Student: The target is the DUF3343 domain-containing protein, and the binder is a nanobody of 125 residues, each chain numbered sequentially from its first residue.
Target sequence: MNEYVIVFSSSFYTAAYARDRLLQAGINTNLMKTPAQLFGSCGYGITLITNEEGLERIKATLRQNQINWRAIFRLENERGILRYQAV
Starting nanobody: QVQLQESGGGLVQAGGSLRLSCAASGRISIINIMGWFRKAPGKEREFVAAIRLSSGTTYYADSVKGRFAFSRDNAKNTVYLQMNSLKPEDTAVYYCVAIIIEDESDPPNTIIFYWGQGTQVTVSS

The predicted pose of the binder on its target:
Amino acid sequence: MNEYVIVFSSSFYTAAYARDRLLQAGINTNLMKTPAQLFGSCGYGITLITNEEGLERIKATLRQNQINWRAIFRLENERGILRYQAV
Amino acid sequence: QVQLQESGGGLVQAGGSLRLSCAASGRISIINIMGWFRKAPGKEREFVAAIRLSSGTTYYADSVKGRFAFSRDNAKNTVYLQMNSLKPEDTAVYYCVAIIIEDESDPPNTIIFYWGQGTQVTVSS
Repeated sequence: MNEYVIVFSSSFYTAAYARDRLLQAGINTNLMKTPAQLFGSCGYGITLITNEEGLERIKATLRQNQINWRAIFRLENERGILRYQAV
Repeated sequence: QVQLQESGGGLVQAGGSLRLSCAASGRISIINIMGWFRKAPGKEREFVAAIRLSSGTTYYADSVKGRFAFSRDNAKNTVYLQMNSLKPEDTAVYYCVAIIIEDESDPPNTIIFYWGQGTQVTVSS
């Protein structure tokens, strides 16, 4: 079980739409409260806790709804250092 | 490799001001962004303000825009958050954060957050 952040375009609508489509598929996510601009040039995002199989189901659901993402980060917390690692 | 020390918290009446400081030490040359988050009881940690060190571009949460101001002293490797017109809802533990973007890819492959230990700000009515 890992926390993931999925980052989309600069449009808040895309992240909100992705959350809505995932919810209709039975997958709960949260809109990211950290400005996505702190993640380089990335836009808005969603966060969730899942496993690798759940992440692949999310990717499939997004593809089915023609939603493209810019990046997916896995959150790794080691000795008080918070790392967002692209997957 | 990066250590952050916050100071400047305290008790203040509504409408008052405080200035938070965050001194960075260690491998400070790799820091891309310095910022502040806060955590109030019963709430998730939330973004307050940040500065991109290369450009000086600042970012503020809507709830603090116009009241809080970022500044820095590069000689001391210190950033400041001037907090004016404080409200009881600003009461929280304020955390300094240093953000390292380890590569120039767009989007980057690795982003690292170093957190300070926090400083309490209490705004009484």

Tutor: Structures and outcomes here are all computed, and nothing about binding has been measured.

Student: The first edit is Ile111Val, in CDR3. What does Ile111 do beforehand?

Tutor: It rests against the target's Phe39 and Phe73, and its backbone pairs with the backbone of the target's Tyr84. With valine the variant ranks far higher, so Ile111Val is carried forward and this design becomes the reference. Val111 keeps Phe39 and the Tyr84 backbone pairing. Nearby, the binder's Ile101 gains Gly40, Pro108 gains Phe73 and Phe113 gains Phe39, while Phe37 loses Thr34 and Glu44 loses its salt bridge with Lys33. Valine is slightly smaller, which may let the loop settle better against the two phenylalanines.

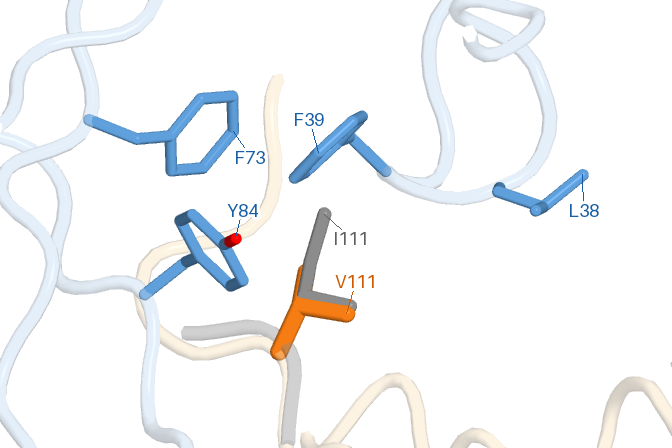
Close-up of Ile111Val, with the old side chain in gray, the new one in orange and the target's Leu38, Phe39, Phe73 and Tyr84 in blue. These views use one predicted model apiece and draw its polar contacts as dashes; the discussion ignores those that don't recur across predictions.

Student: Next come three edits together: Ile33Arg in CDR1, and Thr110Met and Tyr114His in CDR3. What is at stake?

Tutor: Ile33 sits on the target's Leu38. Thr110 lies along Arg83 and Gln85 and hydrogen-bonds to Gln85, and Tyr114 covers Ile81. The variant is far inferior by the score, and the reference stays. The whole binder is modelled in a different place: Arg33 now meets the target's Tyr13, Met110 only grazes Arg19, and His114 has no lasting contact. A charged side chain is a poor replacement for a greasy one at Leu38, which may contribute, but the three edits can't be separated.

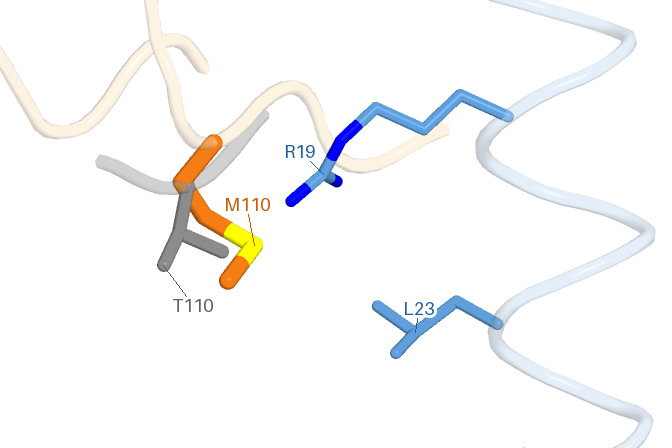
Close-up of Thr110Met, with the old binder laid onto the new pose and the target's Arg19 and Leu23 drawn.

Student: Now Tyr59Leu in CDR2, with Asn109Ser and Thr110Ala in CDR3. What do the old residues hold?

Tutor: Tyr59 touches the target's Gln37, Asn109 pairs backbone to backbone with Ala86, and Thr110 has its contacts with Arg83 and Gln85, including the hydrogen bond. The modelled interface improves, and all three edits join the reference. Leu59 reaches Pro35 as well as Gln37. Ser109 keeps the Ala86 pairing, and its backbone also hydrogen-bonds to Gln85. Ala110 still touches Arg83 and Gln85 but gives up the hydrogen bond. Elsewhere, Arg52 loses its bond to the Gln37 backbone and Pro108 loses Phe73. The extra contact with Pro35 suits a greasy leucine, though the gain belongs to the set.

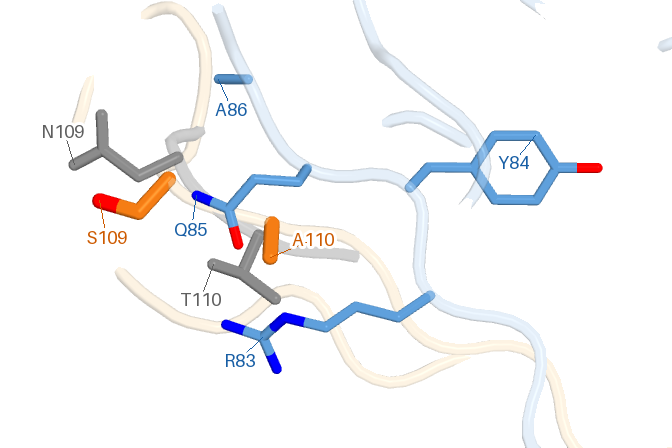
Close-up of Thr110Ala and Asn109Ser, with the target's Arg83, Tyr84, Gln85 and Ala86 drawn.

Student: Three CDR3 edits follow: Glu102Asp, Pro108Leu and Val111Ile. What are they replacing?

Tutor: Glu102 forms a salt bridge with the target's Arg83. Pro108 lightly brushes Phe39, Gly40, Phe73 and Ala86. Val111 rests on Phe39 and Phe73 and pairs with the Tyr84 backbone. This variant ranks far lower, so the reference is unchanged. The model gives no trustworthy placement, which leaves no new contacts to read. Aspartate keeps the charge but is shorter, so it may reach Arg83 less well; that is only one of three possible causes.

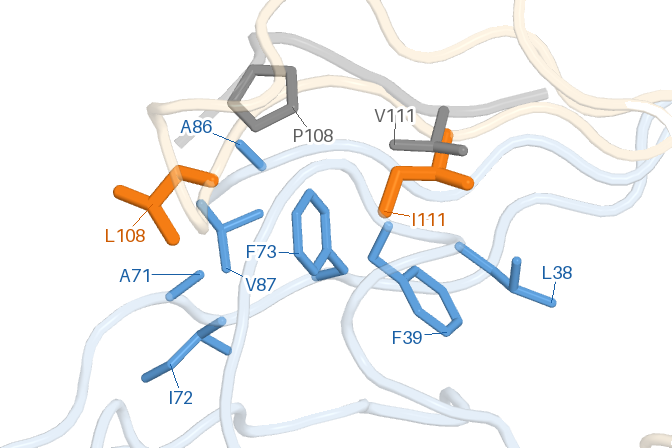
Close-up of Val111Ile and Pro108Leu, with the variant laid onto the earlier design's pose and the target's Leu38, Phe39, Ala71, Ile72, Phe73, Ala86 and Val87 drawn.

Student: What about Pro108Asn, Ala110Thr and Val111Ile together?

Tutor: Pro108 and Val111 have the roles just described, and Ala110 lies against the target's Arg83 and Gln85. By the score, the variant is far inferior to the reference, which stands. Again the predicted complex is too uncertain to show what the new residues touch. Asparagine puts a polar group near Phe39 and Phe73, a plausible handicap, but the blame can't be divided.

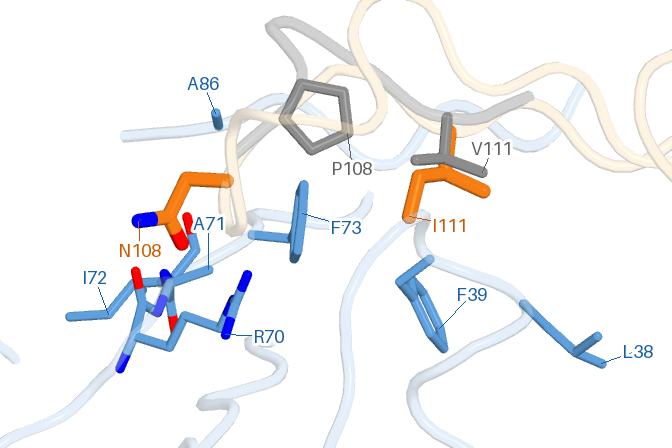
Close-up of Val111Ile and Pro108Asn, with the variant laid onto the earlier design's pose and the target's Leu38, Phe39, Arg70, Ala71, Ile72, Phe73 and Ala86 drawn.

Student: And Pro107Trp, Val111Ile and Phe113Ile?

Tutor: Pro107 sits on the target's Ala71. Phe113 lies against Phe39 and Tyr84 and pairs with the Leu82 backbone, and Val111 is as before. The modelled interface deteriorates badly, and nothing is carried forward. No reliable pose emerges. Tryptophan is far bulkier than proline and may not fit beside Ala71, while isoleucine gives up the ring at 113; either could matter.

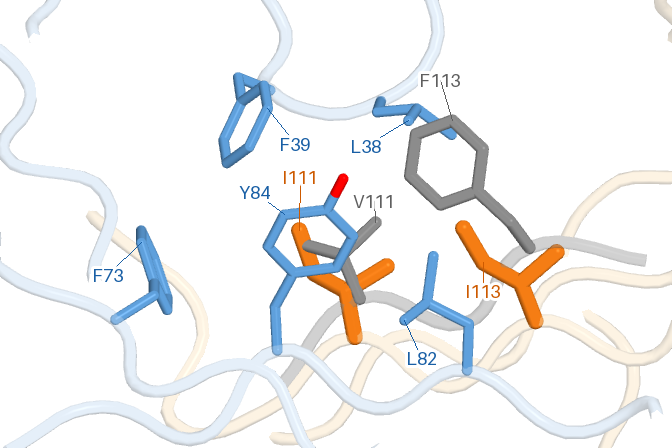
Close-up of Val111Ile and Phe113Ile, with the target's Leu38, Phe39, Phe73, Leu82 and Tyr84 drawn.

Student: Phe113Arg comes alone. Does that tell us more about the ring?

Tutor: It does, since nothing else changes. Phe113 touches the target's Phe39 and Tyr84 as well as pairing with Leu82. With arginine the modelled interaction gets weaker, and the reference keeps Phe113. Arg113 retains the Leu82 pairing and Tyr84 but loses Phe39. Pro108 picks up Phe73, while Ile112 lets go of Arg83. The likely reason is that a charged chain replaces an aromatic one between two aromatic target residues.

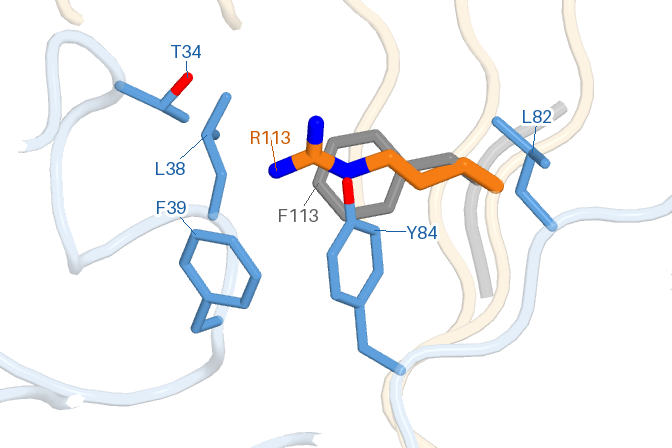
Close-up of Phe113Arg, with the target's Thr34, Leu38, Phe39, Leu82 and Tyr84 drawn.

Student: Another single edit, Ser109Val. Ser109 works through its backbone, so does the side chain count?

Tutor: Its backbone bonds to the target's Gln85 and Ala86. The variant ranks lower, so Ser109 stays. Val109 keeps both backbone bonds, and the listed contacts don't explain the drop. Valine is bulkier and not polar, and either trait might be the cost.

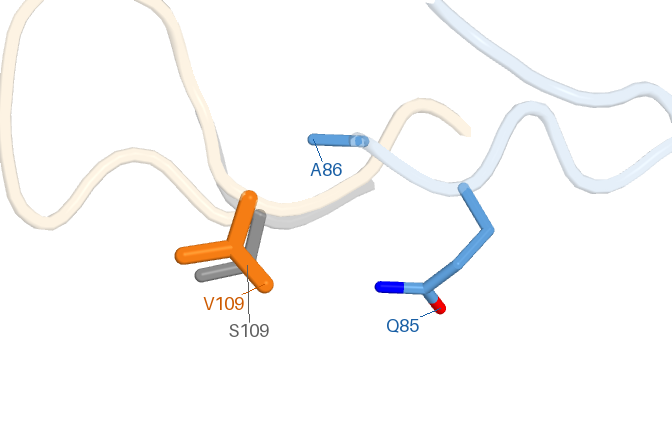
Close-up of Ser109Val, with the target's Gln85 and Ala86 drawn.

Student: Then Ala50Val in CDR2, with Ile99Met and Ser109Ala in CDR3?

Tutor: Ala50 only just meets the target's Leu38, Ile99 sits squarely on it, and Ser109 has its two backbone bonds. The score puts this variant far below the reference, which is kept. Val50 and Met99 both touch Leu38, and Ala109 keeps the backbone bonds. Pro108 gains Phe39 and Phe73, but framework residues Phe37 and Phe47 lose Leu38. Larger side chains may be crowding that leucine, though the edits aren't separated.

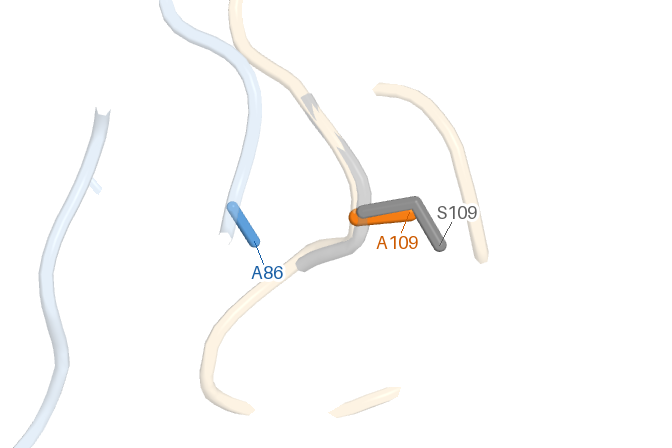
Close-up of Ser109Ala, with the target's Ala86 drawn.

Student: Next, Ile33Val, Leu59Ile and Ile112Met. These look like mild swaps.

Tutor: All are greasy for greasy. Ile33 touches the target's Leu38, Leu59 touches Pro35 and Gln37, and Ile112 lies on Arg83. The variant is inferior by the score, and the reference remains. Val33 has no steady contact, Ile59 keeps Gln37 but not Pro35, and Met112 still meets Arg83. Valine is probably too short to reach Leu38, which would fit the lost contact.

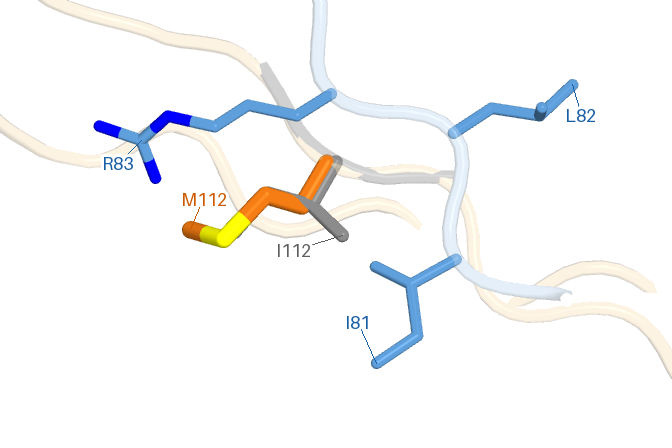
Close-up of Ile112Met, with the target's Ile81, Leu82 and Arg83 drawn.

Student: How about Ser109Thr, Val111Gln and Ile112Val?

Tutor: These replace the backbone bonds' Ser109, the Val111 that sits on the target's Phe39 and Phe73, and the Ile112 on Arg83. The modelled interaction gets far weaker, so none is adopted. The pose can't be trusted, so new contacts are unknown. Polar glutamine suits two phenylalanines poorly, a reasonable suspect but not an isolated one.

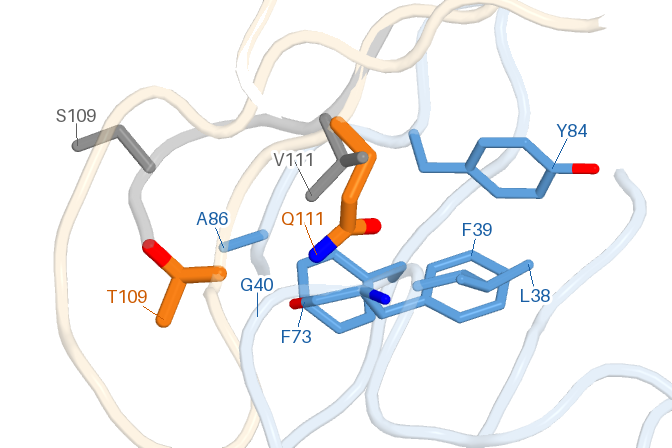
Close-up of Val111Gln and Ser109Thr, with the variant laid onto the earlier design's pose and the target's Leu38, Phe39, Gly40, Phe73, Tyr84 and Ala86 drawn.

Student: And Asp103Gly, Ser109Thr and Val111Ile?

Tutor: Asp103 has no steady contact with the target; the other two have the roles already given. This one ranks far lower, and the reference holds. Yet Thr109 and Ile111 keep every contact of their predecessors, and the only listed loss is Ala110 from Arg83. That seems too little to explain so large a fall. Glycine may loosen the loop, but the contacts can't confirm it.

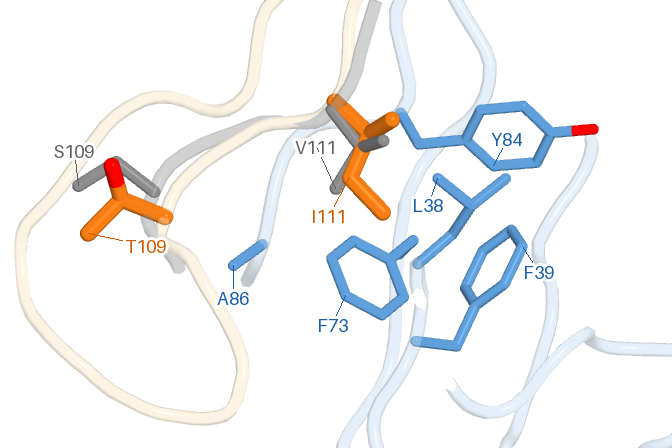
Close-up of Val111Ile and Ser109Thr, with the target's Leu38, Phe39, Phe73, Tyr84 and Ala86 drawn.

Student: Val111Ile now appears alone. What does it show?

Tutor: It returns position 111 to its starting residue in the current reference, where Val111 holds the target's Phe39, Phe73 and Tyr84. The modelled interface deteriorates, plainly but not drastically, and valine stays. Ile111 makes the same contacts, so they don't account for the change; the extra bulk may fit less comfortably. This edit alone costs something, so it probably contributes to the earlier sets that include it.

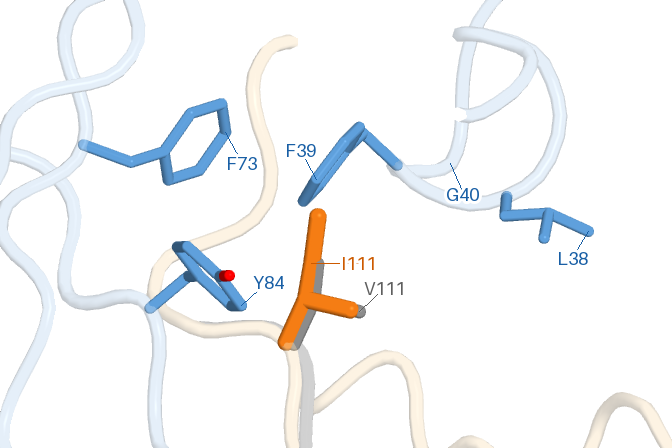
Close-up of Val111Ile, with the target's Leu38, Phe39, Gly40, Phe73 and Tyr84 drawn.

Student: Next are Ile33Trp in CDR1, Thr57Ser in CDR2 and Ile101His in CDR3.

Tutor: Ile33 touches the target's Leu38, Thr57 touches nothing steadily, and Ile101 sits on Gly40. The variant ranks higher, and all three edits enter the reference. Trp33 covers Gln37 as well as Leu38, and the His101 side chain hydrogen-bonds to the Leu38 backbone. Ser57 still makes no steady contact. Pro107 gains Arg70, while Phe37 loses Leu38. A broad aromatic at 33 and a polar ring at 101 plausibly help, though their shares are unknown.

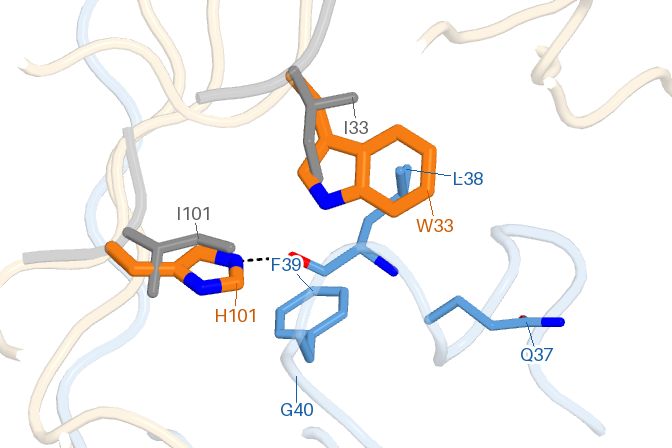
Close-up of Ile33Trp and Ile101His, with the target's Gln37, Leu38, Phe39 and Gly40 drawn.

Student: From that reference, what of Leu59Gly, His101Gly and Pro107Gly?

Tutor: Leu59 holds the target's Pro35 and Gln37, His101 holds the Leu38 backbone, and Pro107 touches Cys42, Arg70 and Ala71. The variant is far inferior by the score, and the reference is retained. No dependable pose is predicted. Glycine has no side chain to make any of those contacts, which likely matters, but not in known proportions.

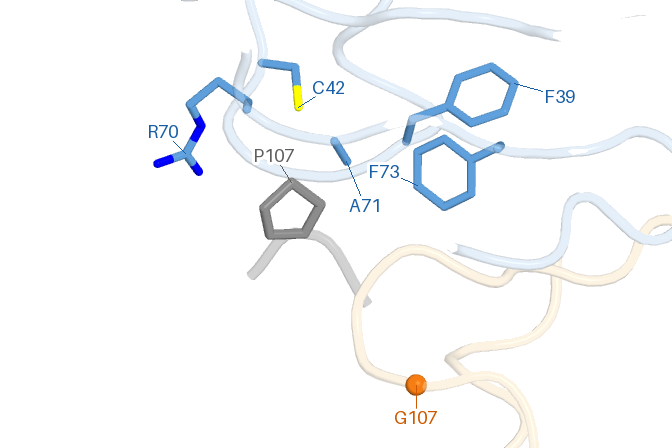
Close-up of Pro107Gly, with the variant laid onto the earlier design's pose and the target's Phe39, Cys42, Arg70, Ala71 and Phe73 drawn.

Student: And Leu59Phe, Val111Ile and Phe113Leu?

Tutor: Leu59 and Val111 have the roles described, and Phe113 lies on the target's Phe39 and Tyr84. The modelled interaction gets far weaker, so the reference is unchanged. Phe59 and Ile111 keep their predecessors' contacts. Leu113 keeps Tyr84 and the Leu82 pairing but loses Phe39, as Arg113 does. Losing the aromatic ring is a likely part of the cost, alongside Val111Ile.

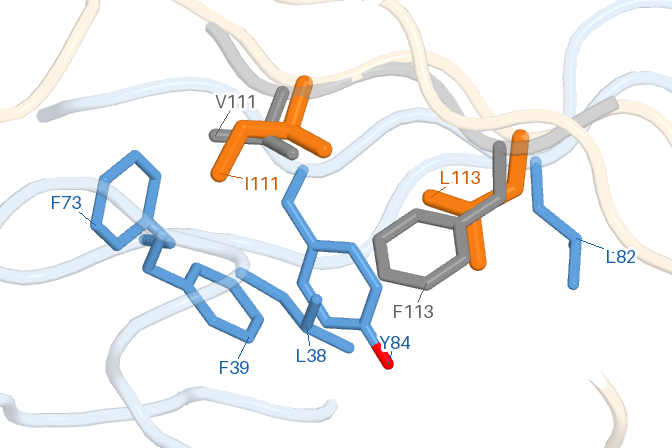
Close-up of Val111Ile and Phe113Leu, with the target's Leu38, Phe39, Phe73, Leu82 and Tyr84 drawn.

Student: Which design is best overall?

Tutor: The one carrying Ile33Trp, Thr57Ser, Tyr59Leu, Ile101His, Asn109Ser, Thr110Ala and Ile111Val. It ranks far higher than the start, with a confidently predicted interface.
Final nanobody: QVQLQESGGGLVQAGGSLRLSCAASGRISIINWMGWFRKAPGKEREFVAAIRLSSGSTLYADSVKGRFAFSRDNAKNTVYLQMNSLKPEDTAVYYCVAIIHEDESDPPSAVIFYWGQGTQVTVSS

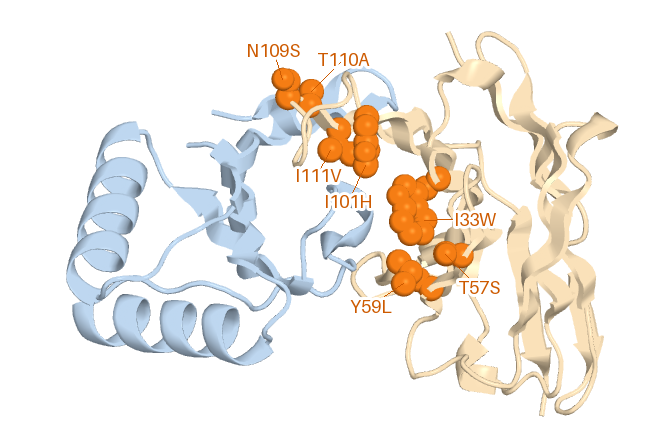
The whole final complex, with the target in pale blue, the binder in pale orange and the side chains that differ from the start as orange spheres.

Student: So what does this target want from a binder?

Tutor: The predictions favor a CDR3 that pairs by backbone with the target's strand from Leu82 to Ala86, through positions 109, 111 and 113. The side chains there still matter. Valine is favored at 111 over isoleucine, and phenylalanine at 113 over arginine, both shown by single edits. Ser109 is favored over valine, for reasons the contacts don't reveal.

Around Leu38, the predictions favor greasy or aromatic cover from Ile99, Phe47 and Trp33, with His101 bonding to its backbone. Leu59 suits Pro35 and Gln37. The choices at 33, 59 and 101 come from grouped edits, so they are less certain. Charge also has a place: Glu102 faces Arg83, and Asp106, never varied, faces Arg70 and Ser41.

What to avoid is a charged residue at 113 and, more tentatively, polar residues facing Phe39 and Phe73, glycine at contact positions, and changes to Pro107 or Pro108, which appear only in sets that fare far worse. Keeping the contacts is no guarantee either: Val111Ile and Ser109Val both do so and still rank lower.